User: What is the target, and where does the binder sit on it?

Target: MPPGARDHFVEFVVARQSRWLRTAYLLCNDRQLAEDVVQQSLEKLYVVWPKVVAADSPDAYVRKTILNVYLSETRRMWRRRERSSDDPTAGAVETVDASLDDRIDLARALSRLPRRQRMVLILRFAEDLSVTETAAVMGCAEGTVKAHTAAALRALRKTIEFELQGVGR

Starting binder: MSREERLRRILERLIREHNMLAEAFFSNIDDREELLEIYRELSKNAEVIVRGMYRLGDRESREKAERFERRFERVFRRRLREIER

The predicted pose of the binder on its target:
Amino acid sequence: MPPGARDHFVEFVVARQSRWLRTAYLLCNDRQLAEDVVQQSLEKLYVVWPKVVAADSPDAYVRKTILNVYLSETRRMWRRRERSSDDPTAGAVETVDASLDDRIDLARALSRLPRRQRMVLILRFAEDLSVTETAAVMGCAEGTVKAHTAAALRALRKTIEFELQGVGR
Amino acid sequence: MSREERLRRILERLIREHNMLAEAFFSNIDDREELLEIYRELSKNAEVIVRGMYRLGDRESREKAERFERRFERVFRRRLREIER
């Protein structure tokens, strides 16, 4: 790491870390896992920092790193499959803005979606990415992004129906 | 807790979640055709919630369902006007 580059990295992280934690929490619905994903992402970014800065879009590079770490962590958790499916909402959210309860509710709703559908929703509405930008980050066609968005909303509707049927019986 | 109390709590949570999704999506979509497509899907989700509210049967639940529908429509129409400007 060249002299001065560490300060640049730290300034970049400080400016953006809260947003990355928000994104990771929505993906994971688990505070500890979200912090692990961000920490691992930072470690990877630090190692290749000159490459990140030289990229056409450092922000896109970071988002792709976070998504890749998240996907890798999900595979590890799947392999360990004991009680790692504990209630994700049981993990307290410590890094919060004024909308703590709302963020917990949203992360919970999204946790029931297949991973790709969840990723599309988070990129589109939490990260404010266009269809084109989301497609680039996910490495898929724009039509695939739109299909995942529609499918995600249909899956949420099925979840709503199941919850209401379960109580109404 | 009674079945009705559990249903009421779930419906209130679902309303909050739907409102958050609608706000986030409508504020972040710039394309009119995509906005309409997402509105149609979210409307179907809202309909499920509204029917649940009506099954509670009391006046307050019906009024809450109507307020929920009006808010959802207002947020959508506000964004549509912004795009068409």
């Amino acid at each position: 790491m060249p002299p001065g580059a560490r300060d640049h990295f730290v300034e970049f992280v400080v400016a953006r870390q809260s947003r990355w934690l928000r994104t990771a929490y929505l993906l994971c619905n688990d505070r500890q896992l979200a912090e692990d994903v961000v920490q691992q992402s930072l470690e990877k970014l630090y190692v290749v920092w000159p490459k990140v800065v030289a990229a056409d879009s450092p922000d896109a590079y970071v988002r792709k790193t976070i998504l890749n770490v998240y996907l890798s962590e999900t595979r590890r958790m799947w392999r360990r499959r004991e009680r790692s499916s504990d209630d994700p909402t049981a993990g307290a959210v410590e890094t919060v803005d004024a909308s703590l309860d709302d963020r917990i509710d949203l992360a919970r709703a999204l946790s029931r979606l297949p991973r790709r559908q969840r990723m599309v929703l988070i990129l589109r509405f939490a990260e404010d990415l266009s269809v084109t930008e989301t497609a680039a980050v996910m490495g898929c066609a724009e039509g695939t992004v739109k299909a995942h968005t529609a499918a995600a909303l249909r899956a949420l509707r099925k979840t709503i129906e199941f919850e209401l049927q379960g109580v109404g019986r | 807790m009674s079945r009705e109390e559990r249903l009421r709590r779930i419906l209130e949570r679902l309303i909050r979640e739907h409102n958050m999704l609608a706000e986030a999506f409508f504020s972040n979509i710039d394309d009119r055709e995509e906005l309409l497509e997402i509105y149609r899907e979210l409307s179907k989700n809202a309909e499920v919630i509204v029917r649940g509210m009506y099954r509670l049967g009391d006046r307050e639940s019906r009024e809450k369902a109507e307020r929920f529908e009006r808010r959802f429509e207002r947020v959508f129409r506000r964004r549509l006007r912004e795009i068409e400007r």

Advisor: The target is an ECF-subfamily RNA polymerase sigma-24 subunit from Kribbella, or possibly one domain of it. The site is mostly helical, with nonpolar target residues such as F125, L153 and I160 among charged ones such as R124 and R157. The 85-residue minibinder meets it with helices 1 and 2. All structures and outcomes here are computed predictions, not assay results.

User: Would M to I at position 20 and N to S at position 28 strengthen the binder's grip?

Advisor: No, predicted binding stays roughly where it is. In helix 1, position 20 shifts from the target's D102 to D105 and L106. The shorter serine touches target F125 but loses asparagine's hydrogen bond to its backbone. Neither replacement is kept.

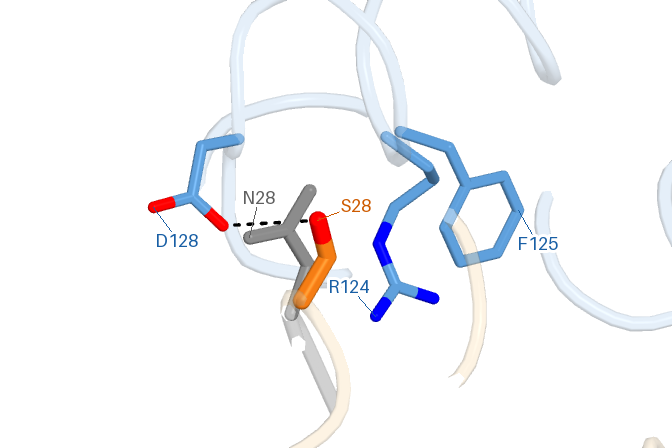
N to S at position 28 near target R124, F125 and D128, with the old side chain gray, the new one orange and target residues blue. These views use one predicted model apiece and draw its polar contacts as dashes; some don't hold up in repeat predictions, and the text doesn't count them.

User: With L to I at positions 7 and 14, and L to D at position 21, is binding tighter or looser?

Advisor: Far looser, by prediction, so the starting design stays. The original leucines lie against target V167, I160, L164, L106 and F125. This design cannot be placed reliably, so its contacts are unknown. Putting a charge beside nonpolar L106 and F125 is a plausible cause, though the isoleucines may contribute.

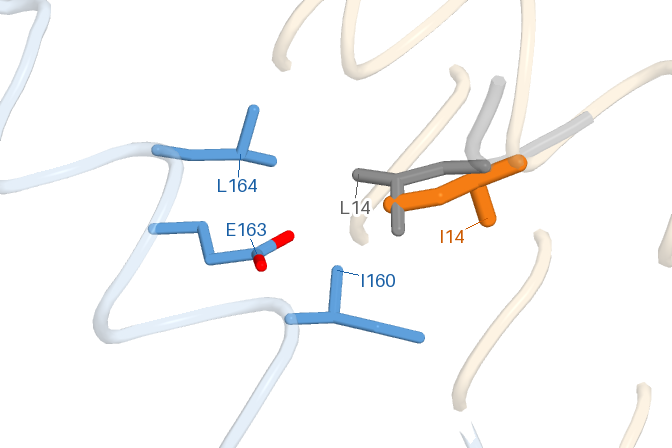
L to I at position 14, overlaid on the earlier design's pose, with target I160, E163 and L164.

User: After L to M at position 7 and N to E at position 28, how well does it bind?

Advisor: About as well as before, in the prediction. Methionine reaches target L164 as well as V167. Glutamate gives up the bond to target F125's backbone and brings its negative charge near D128. Gain and cost may cancel, and neither replacement carries forward.

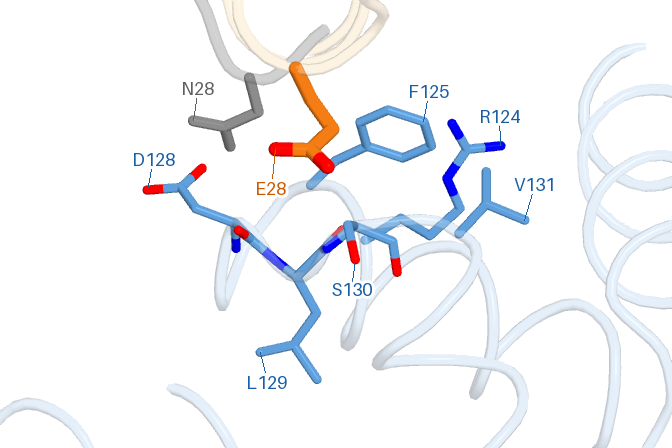
N to E at position 28, with target R124, F125 and D128 through V131.

User: Would R to V at position 6, E to R at position 34 and E to D at position 41 strengthen the grip?

Advisor: No, the predicted grip is much weaker, and the design is dropped. Originally, binder R6 touches target V167, while helix 2 forms salt bridges from E34 to target R124 and from E41 to target R154 and R157. No dependable arrangement emerges afterward. Reversing one charge and shortening the other's reach may break these pairings, but the effects cannot be separated.

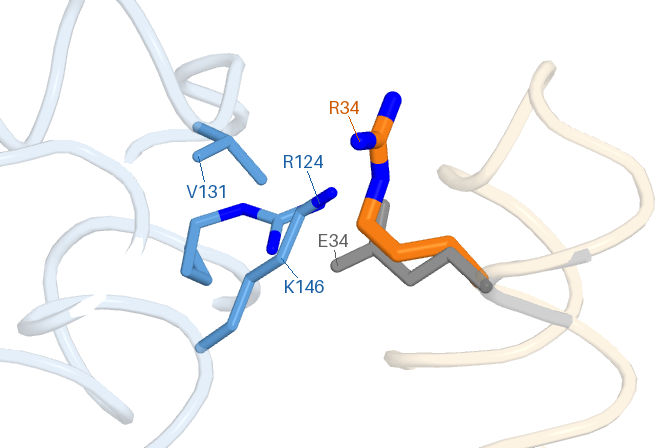
E to R at position 34, overlaid on the earlier design's pose, with target R124, V131 and K146.

User: Do R to Y at position 3 and L to I at position 11 tighten or loosen binding?

Advisor: Neither; it is expected to bind about as well. Tyrosine rests on target V167, G168 and R169, which arginine only grazes, and binder R6 and R55 gain hydrogen bonds to the nearby target backbone. Isoleucine largely withdraws from target L164. The starting binder remains the best design so far.

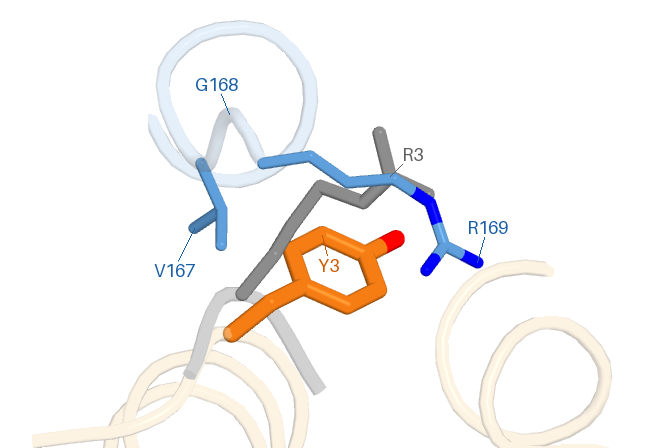
R to Y at position 3, with target V167, G168 and R169.

User: After E to N at position 17 and F to L at position 25, how well does it bind?

Advisor: Better than before, the prediction says, making this the best design so far. Binder E17 sits near the target's similarly charged D105, whereas neutral asparagine lies against L106. Leucine keeps phenylalanine's contact with target L121 and trades F125 and T149 for L153. Binder D31 also gains a salt bridge to target K146. Reduced repulsion may help, but neither replacement is tested alone. Both carry forward.

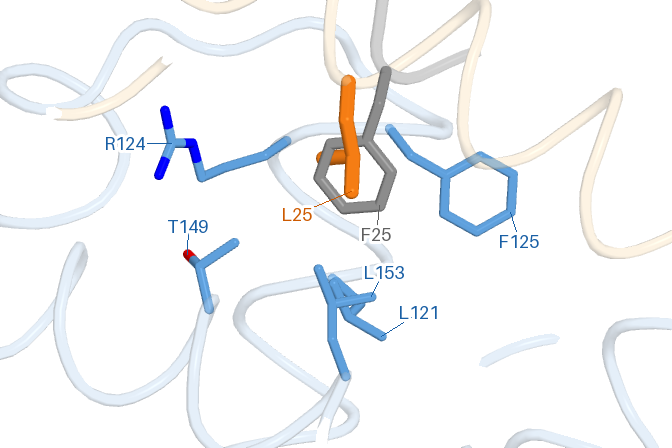
F to L at position 25, with target L121, R124, F125, T149 and L153.

User: Would A to S at position 24 and I to P at position 29 strengthen that design's grip?

Advisor: No, modelled binding hardly moves, and neither is kept. Serine, small like alanine, still meets target F125. Position 29 lies in a loop and only brushes target R124 either way, which may explain why proline is tolerated.

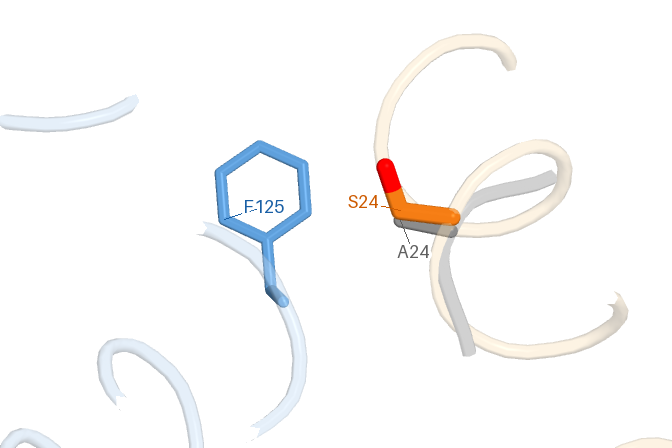
A to S at position 24, beside target F125.

User: With R to A at position 16 and L to D at position 42, is binding tighter or looser than in the best design so far?

Advisor: Neither; computed binding is similar, so both are set aside. Alanine loses arginine's salt bridges to target D102 and D105, and aspartate takes leucine's place against nonpolar target L153. Both changes look costly, and the contacts do not explain the tolerance.

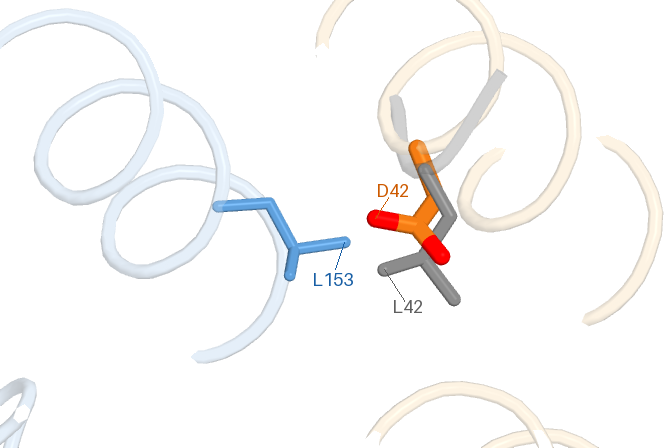
L to D at position 42, beside target L153.

User: After L to A at position 11, L to I at position 21 and A to G at position 24, how well does it bind?

Advisor: It is predicted to bind better, and becomes the best design so far, with all three kept. Position 21 holds on to target F125 and exchanges L153 for L106. Positions 11 and 24 now scarcely reach target L164 and F125, respectively, while binder N45 gains contact with target I160. Smaller side chains and isoleucine's different branching may let the helices settle more comfortably, though no single replacement can take the credit.

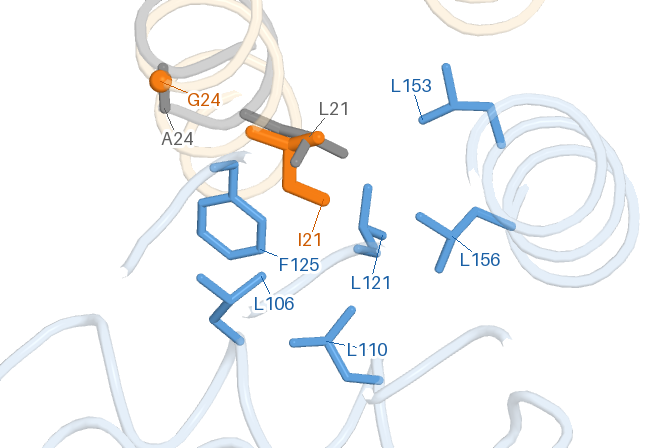
L to I at position 21 and A to G at position 24, with target residues including L106, F125 and L153.

User: Would R to E at position 3, S to R at position 27 and E to L at position 84 strengthen the grip?

Advisor: No, the expected grip is much the same, and none is kept. Position 3 loses its contact and backbone hydrogen bond with target R169. Position 27 remains at the fringe near target D128, and position 84, in helix 3, has no lasting contact with either side chain.

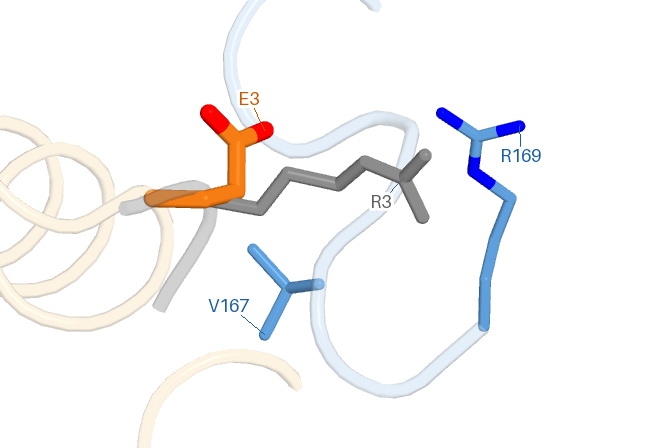
R to E at position 3, with target V167 and R169.

User: Does R to E at position 3, paired with R to M at position 13, tighten or loosen binding?

Advisor: Neither, by prediction, so the best design so far stands. The link to target R169 goes again. Methionine still touches target D105 but cannot form arginine's salt bridge to E163, suggesting that this pairing is dispensable.

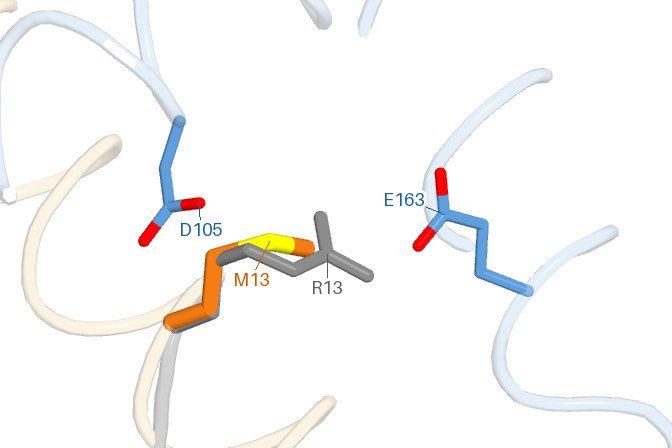
R to M at position 13, with target D105 and E163.

User: After L to F at position 25 and E to Q at position 41, how well does it bind?

Advisor: About as well as before, as modelled, and neither is retained. Phenylalanine covers leucine's target patch except for L153. Glutamine loses the salt bridges to target R154 and R157 but lies against A150 and L153. Apparently neither leucine at 25 nor a charge at 41 is essential here.

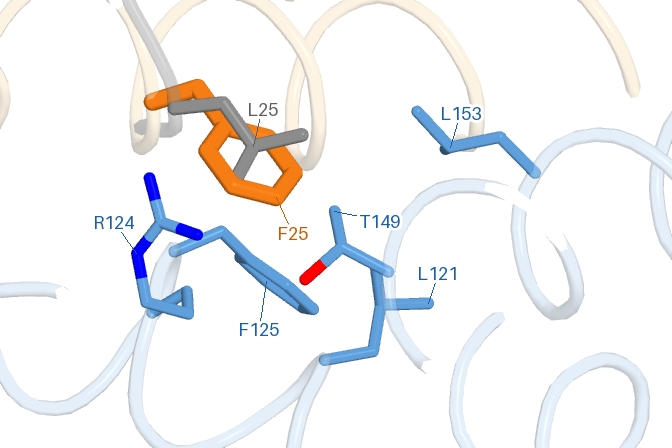
L to F at position 25, with target L121, R124, F125, T149 and L153.

User: Would A to G at position 11, M to W at position 20 and K to L at position 44 strengthen the grip?

Advisor: No, predicted binding stays level, and none is adopted. Glycine loses alanine's faint touch on target L164. Tryptophan keeps target L106 and swaps D102 for R103 and F125. Leucine meets target R157 without lysine's repelling charge. Glycine's tendency to destabilize helices might offset any gains.

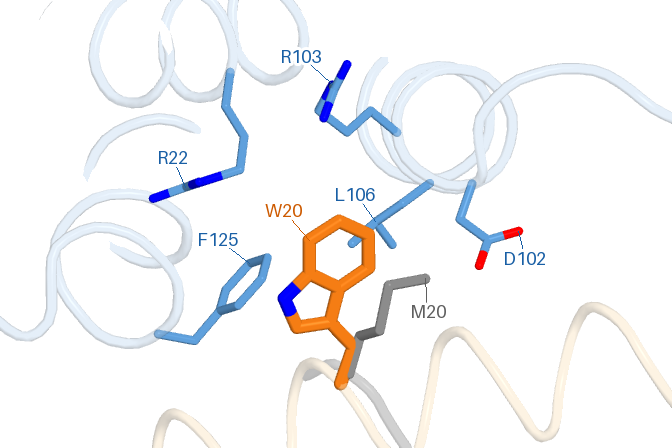
M to W at position 20, with target residues including D102, R103, L106 and F125.

User: With N to S at position 28 and F to L at position 72, is binding tighter or looser?

Advisor: Neither; the computed result is similar, and both are left behind. Asparagine's hydrogen bonds to the target backbone at R124 and L129 give way to bonds with R124 and D128, plausibly an even exchange. Position 72, in helix 3, makes no consistent target contact before or after.

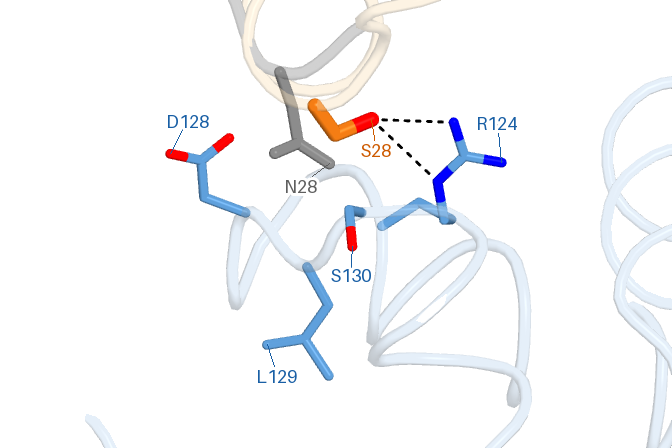
N to S at position 28, with target R124, D128, L129 and S130.

User: After L to Q at position 14 and I to A at position 21, how well does it bind?

Advisor: Less well than before, by prediction, so neither is kept. Glutamine still touches target I160 and gains a hydrogen bond to E163, but loses L164. Alanine gives up isoleucine's hold on target L106 and F125. Lost nonpolar contact probably outweighs the new bond, though either replacement could be responsible.

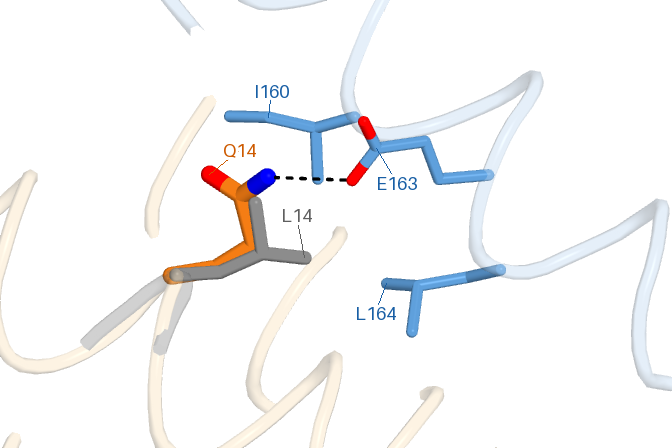
L to Q at position 14, with target I160, E163 and L164.

User: Which design is best overall?

Advisor: It combines L to A at position 11, E to N at position 17, L to I at position 21, A to G at position 24 and F to L at position 25. It is predicted to bind better than the starting design, with a confidently modelled interface.

Sequence: MSREERLRRIAERLIRNHNMIAEGLFSNIDDREELLEIYRELSKNAEVIVRGMYRLGDRESREKAERFERRFERVFRRRLREIER

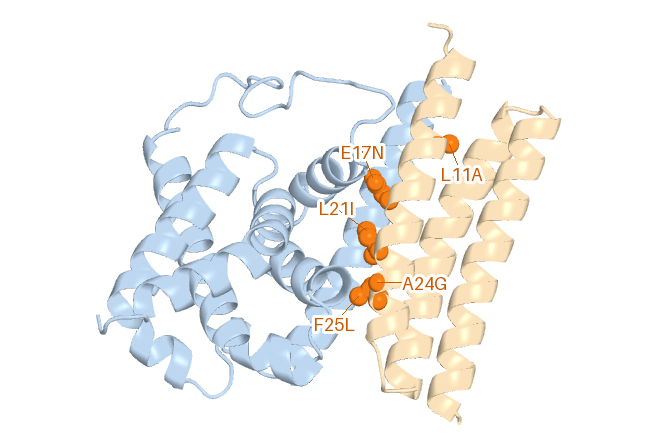
The whole final complex, with the target pale blue, the binder pale orange and side chains that differ from the start as orange spheres.

User: What does this target want from a binder?

Advisor: The predictions favor a nonpolar stripe along helix 1: leucine at 14 against target I160 and L164, isoleucine or leucine at 21 against target L106 and F125, and leucine or phenylalanine at 25 near target L121. Neutral asparagine at 17 and small residues at 11 and 24 belong to favored combinations, although their individual worth is unknown.

On helix 2, binder I38, N45, V48 and I49 cover the target helix bearing L153, R157 and I160, but remain untested. Binder E34 and E41 pair with target arginines, with glutamine tolerated at 41. Positions 3, 20 and 28 accept varied side chains without predicted gain.

The predictions argue against charging or shrinking position 21, replacing leucine at 14, and combining a positive charge at 34 with a shorter acid at 41, though each warning comes from designs with several replacements.